The target was the urease accessory protein UreE from Paenibacillus.

Target sequence: MIIEQIVGNLDRLDPEEIKKRHTEKVYLESSDLVKRIQRVKTDHGKEIGIRLKDPRDLVAGDILYMDDTNMIVIDVLSDDLIVIRPRSLKEMGTIAHQLGNRHLPAQFEGDEMLVQYDYLVEELLMQLGIPYQREERKVKQAFRHIGHSHG

Starting minibinder sequence: GFERIERAVREVMEEVPPELVEKALRRIRKLSPAILEGMERRLEILGLDSPHTRKRLASLLKSALRGAGVENFEEIVERAMRRFEERRRR

All structures and outcomes described here came from computational predictions, not from experiments.

Round 1 made three swaps in the starting binder: Thr53→Val in helix 4, Glu71→Lys in a loop and Glu74→Asp in helix 5. Thr53 had only grazed the target's Glu29, Glu71 had no consistent contact, and Glu74 had formed a hydrogen bond to the target's Tyr119. Predicted affinity fell, and the starting design remained the current lead. The variant could not be placed reliably on the target. Aspartate is one carbon shorter than glutamate and may have failed to reach Tyr119, though either of the other swaps could have contributed.

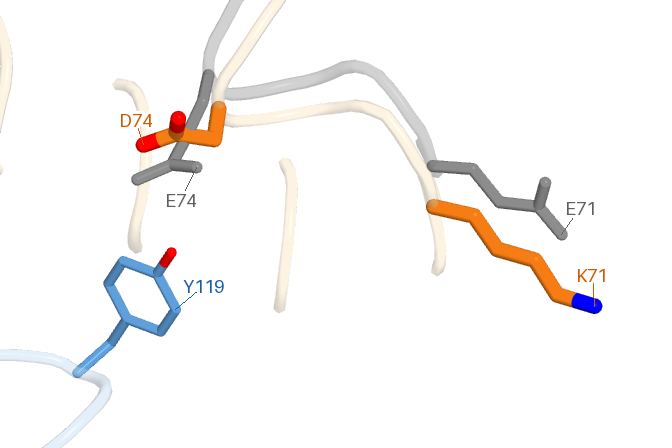
Glu74→Asp and Glu71→Lys near the target's Tyr119, with old side chains in gray, new ones in orange and target residues in blue. These views use one predicted model apiece and draw its polar contacts as dashes; some don't hold up in repeat predictions, and the text doesn't count them.

Round 2 tried Leu46→Lys in binder helix 3, where the leucine had rested against the target's Glu29 and Leu77. Predicted affinity rose sharply, and this variant became the current lead. The lysine kept the contact with Leu77 and formed a hydrogen bond to the backbone of the target's Tyr27. It probably suited this partly polar spot because its carbon chain could lie against a hydrophobic neighbor while its amino group donated a hydrogen bond, which leucine's side chain cannot do.

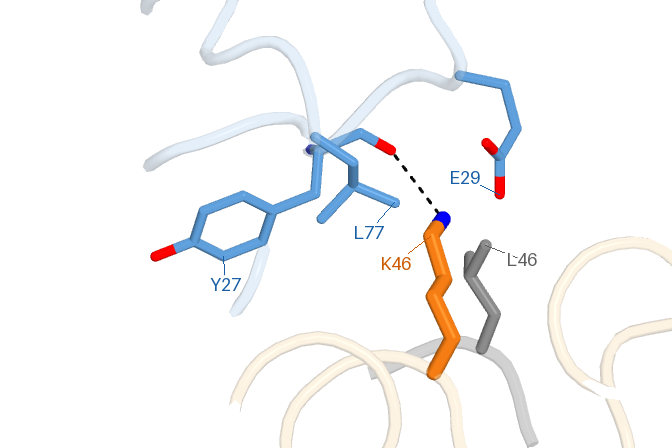
Leu46→Lys with the target's Tyr27, Glu29 and Leu77.

Round 3 tested Arg42→Tyr, also in helix 3. The arginine had formed a salt bridge with the target's Glu29, leaned on Leu77 and donated a hydrogen bond to the backbone of Ser78. The result was a large fall in predicted affinity, so the swap was dropped. The binder sat differently on the target, and the tyrosine found no lasting partner. A rigid, neutral ring was likely a poor substitute for a flexible, positive side chain beside Glu29.

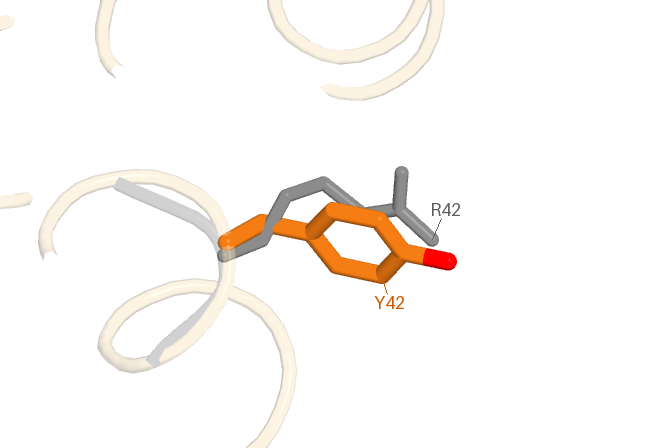
Arg42→Tyr, with the old binder laid onto the new pose and no target residue close enough to be drawn.

Round 4 paired Ile35→Val in helix 3 with Arg56→Ala in helix 4. Ile35 had packed against the target's Arg134, while in the current lead Arg56 only brushed Ser78, Asp79, Asp80 and Glu136. Predicted affinity fell steeply, and neither swap was kept. No dependable binding arrangement emerged. Both side chains had been shortened, and a positive charge had been removed from beside an acidic patch, so lost packing and lost electrostatic attraction were both plausible causes.

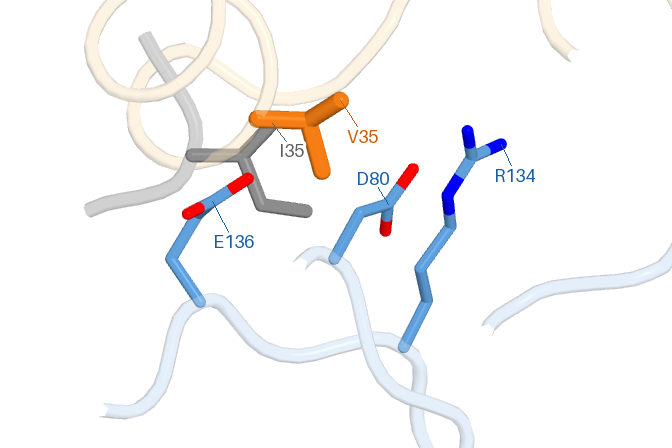
Ile35→Val with the target's Asp80, Arg134 and Glu136.

Round 5 combined Arg42→Lys with Glu74→Asp. Arg42 had engaged the target's Glu29, Leu77 and Ser78, and Glu74 had both packed against and hydrogen-bonded to Tyr119. Although each swap preserved charge, predicted affinity fell a long way and the current lead stood. The variant's position on the target was uncertain. Glu74→Asp had now appeared in two variants that fared worse, which cast suspicion on the shorter acid, but it had not been tested alone.

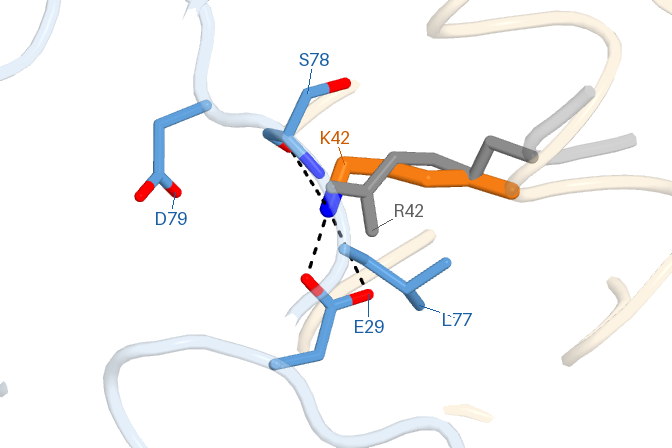
Arg42→Lys with the target's Glu29, Leu77, Ser78 and Asp79.

Round 6 introduced Leu31→Gln in a binder loop and Arg66→Lys in helix 4. Leu31 had lain just within reach of the target's Arg134. Arg66 had packed against Tyr119 and Glu123 and formed a salt bridge with the latter. Predicted affinity fell, and the pair was set aside. The glutamine still skimmed Arg134, and the lysine reproduced the arginine's contacts, salt bridge included, so the contacts did not explain the loss.

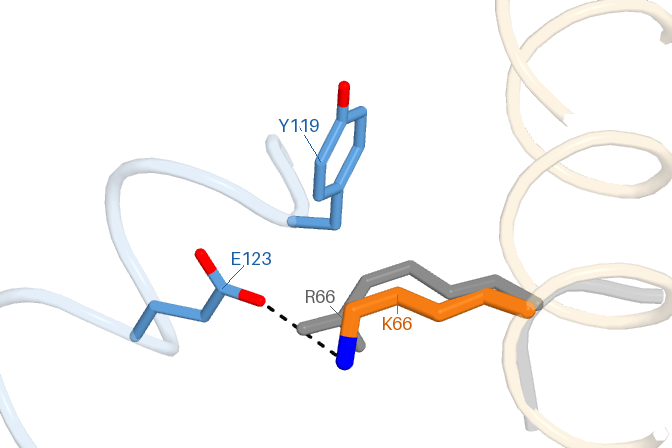
Arg66→Lys with the target's Tyr119 and Glu123.

Round 7 made the single swap Arg56→His, at the position that lightly touched the target's Ser78, Asp79, Asp80 and Glu136. A steep fall in predicted affinity followed, leaving the current lead unchanged. The modelling found no trustworthy placement for this binder. Histidine is shorter than arginine and mostly uncharged at neutral pH, so the acidic patch probably favored a long, positive side chain, even where direct contact looked faint.

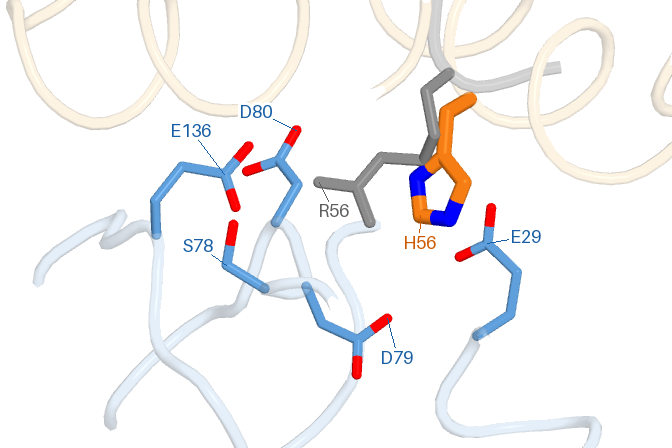
Arg56→His with the target's Ser78, Asp79, Asp80 and Glu136.

In round 8 the swap was Ser63→Ile in helix 4, where the serine had made marginal contact with the target's Tyr117. Predicted affinity fell heavily, and the serine stayed. With no reliable model of the complex, the cause could only be inferred. A bulky, branched side chain may have crowded Tyr117, and it also lacked serine's hydroxyl group.

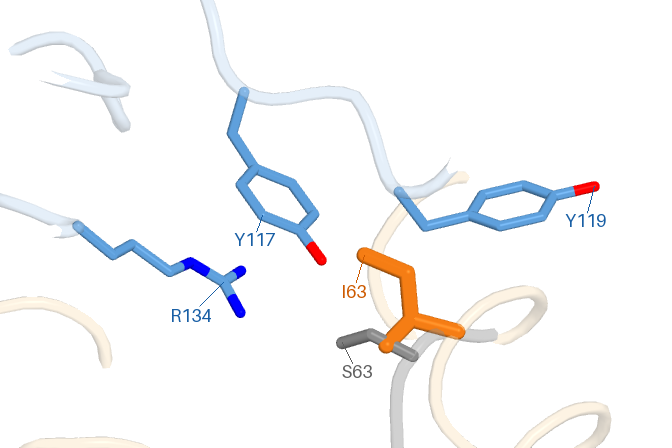
Ser63→Ile with the target's Tyr117, Tyr119 and Arg134.

Round 9 brought together Ser50→Gly in a loop and Glu74→Arg. Ser50 had grazed the target's Glu29, and Glu74 had lain against Tyr119 and hydrogen-bonded to it. Predicted affinity fell far below that of the current lead, and both swaps were discarded. The glycine made no regular contact, and the arginine packed against Tyr119 without the hydrogen bond. Elsewhere, the binder's Arg41 gained contact with the target's Leu77, while Arg66 stopped packing against Glu123. The missing hydrogen bond may have mattered, but so may a loop made more flexible by glycine.

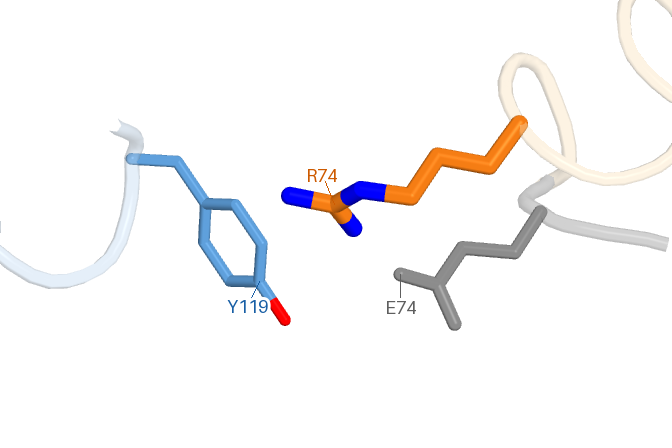
Glu74→Arg with the target's Tyr119.

Round 10 tried Ile45→Leu in helix 3, where the isoleucine had sat against the target's Tyr27. This swap made predicted affinity fall and was not carried forward. Leucine packed against the same tyrosine, so the contacts offered no clear explanation. The two side chains differ in where they branch, and isoleucine's shape may simply have matched the ring better.

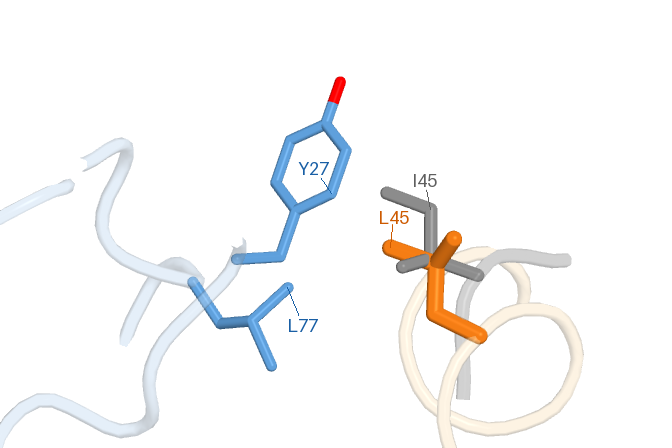
Ile45→Leu with the target's Tyr27 and Leu77.

Round 11 tested Leu60→Phe in helix 4. The leucine had made only glancing contact with the target's Asp80 and Arg134. Predicted affinity rose, and the variant took over as the current lead. The phenylalanine touched the same residues just as lightly, but the binder's Ser63 gained a hydrogen bond to the target's Tyr117. The benefit may therefore have been indirect, with the larger ring adjusting how helix 4 sat on the target.

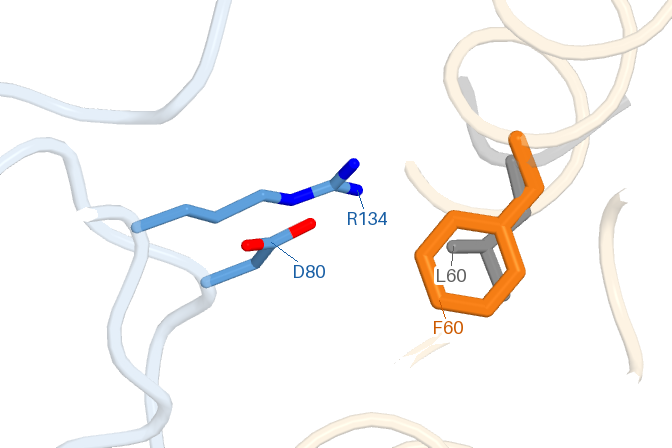
Leu60→Phe with the target's Asp80 and Arg134.

Round 12 joined Arg56→Glu with Phe73→Lys in helix 5. In the current lead, Arg56 hydrogen-bonded to the backbone of the target's Ser78, packed against Asp79 and Asp80, and formed a salt bridge with Glu136. Phe73 rested on Tyr119. The fall in predicted affinity was large, and the pair was rejected. The variant had no well-defined binding mode. A negative charge facing the acidic patch was probably repelled, in keeping with the earlier losses at position 56, although removing the aromatic partner of Tyr119 could also have hurt.

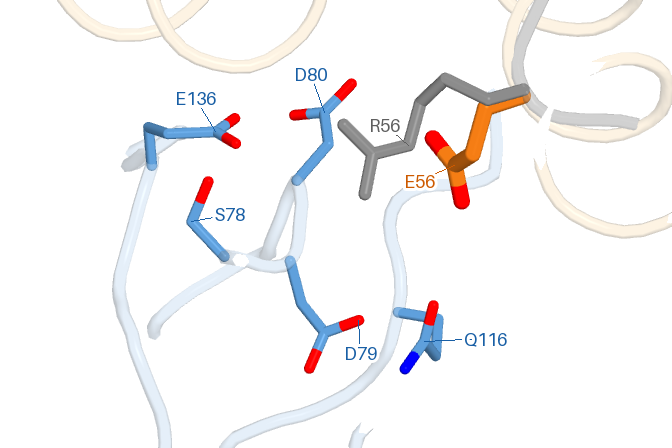
Arg56→Glu, with the variant laid onto the earlier design's pose, near the target's Ser78, Asp79, Asp80 and Glu136.

Round 13 made the swaps Arg26→Ala in helix 2 and Lys62→Leu in helix 4. Arg26 had no persistent contact with the target, whereas Lys62 had packed against its Tyr119. Predicted affinity rose, and both swaps entered the current lead. The alanine likewise stayed clear of the target, and the leucine packed against Tyr119, while Ser63 lost its hydrogen bond to Tyr117. Leucine may have offered the tyrosine ring a better nonpolar surface, but alanine also favors helices, and the two effects were not separated.

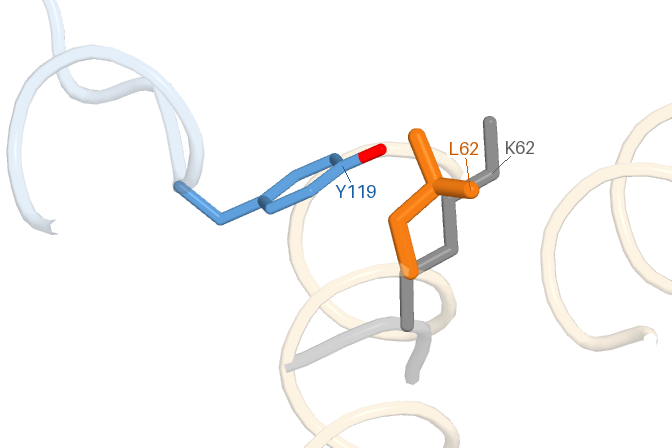
Lys62→Leu with the target's Tyr119.

Round 14 combined three binder swaps: Arg27→Glu in helix 2, Arg42→Lys in helix 3 and Arg83→Glu in helix 5. Arg27 and Arg83 had no regular partners on the target, while Arg42 still engaged Glu29, Leu77 and Ser78. The outcome was a rise in predicted affinity, and all three were carried into the current lead. Neither glutamate made steady contact, and Lys42 kept only the salt bridge with Glu29. New packing appeared elsewhere, between the binder's Leu31 and the target's Arg134, between Ile35 and the target's Glu136, and between Glu74 and the target's Tyr119. The binder may have settled a little differently, but no single swap could be credited. Lysine was evidently tolerated at position 42 here, which added to the suspicion of Glu74→Asp in round 5, though the rest of the binder had also changed.

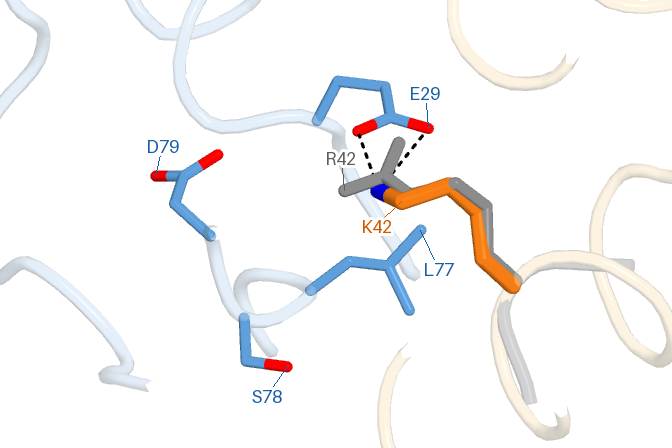
Arg42→Lys with the target's Glu29, Leu77, Ser78 and Asp79.

Round 15 tried Gly38→Leu in helix 3, where the glycine had just skimmed the target's Ser78 and Glu136. Predicted affinity fell sharply, and the glycine was retained. No convincing complex was obtained. The helix probably passed too close to the target here to leave room for a leucine side chain.

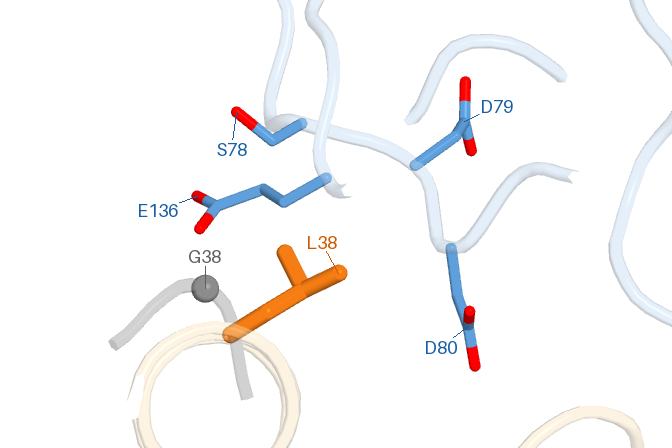
Gly38→Leu with the target's Ser78, Asp79, Asp80 and Glu136.

The best design overall was the one from round 14, carrying Arg26→Ala, Arg27→Glu, Arg42→Lys, Leu46→Lys, Leu60→Phe, Lys62→Leu and Arg83→Glu. Its predicted affinity was far above that of the starting binder, and its interface was modelled with confidence.

Final sequence: GFERIERAVREVMEEVPPELVEKALAEIRKLSPAILEGMERKLEIKGLDSPHTRKRLASFLLSALRGAGVENFEEIVERAMREFEERRRR

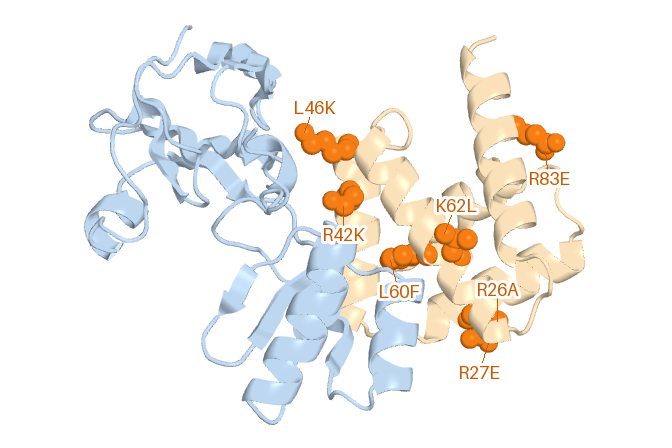
The whole final complex, with the target in pale blue, the binder in pale orange and the side chains that differ from the start as orange spheres.

Taken together, the predictions favored long, positive binder side chains facing the target's acidic groups: lysine or arginine at 42 for Glu29, Arg56 for the patch around Asp79 and Asp80, and Arg66 for Glu123. Lys46, which lay against the target's Leu77 and hydrogen-bonded to the Tyr27 backbone, gave the largest predicted gain of any single swap. The binder's Ile45 and Arg41 met the same tyrosine, and its His52 touched the target's Glu29 and Ser31, although positions 41 and 52 were never varied.

The predictions also favored nonpolar packing, with the binder's Leu31 and Ile35 against the target's Arg134, Leu62 and Phe73 against Tyr119, and phenylalanine at the edge of the interface at 60. Glu74 supplied a hydrogen bond to Tyr119. They disfavored bulky replacements for Gly38 and Ser63, tyrosine at 42, leucine at 45 and loss of the positive charge at 56. Variants that replaced Glu74 also fared worse, though that change was only ever tested alongside others.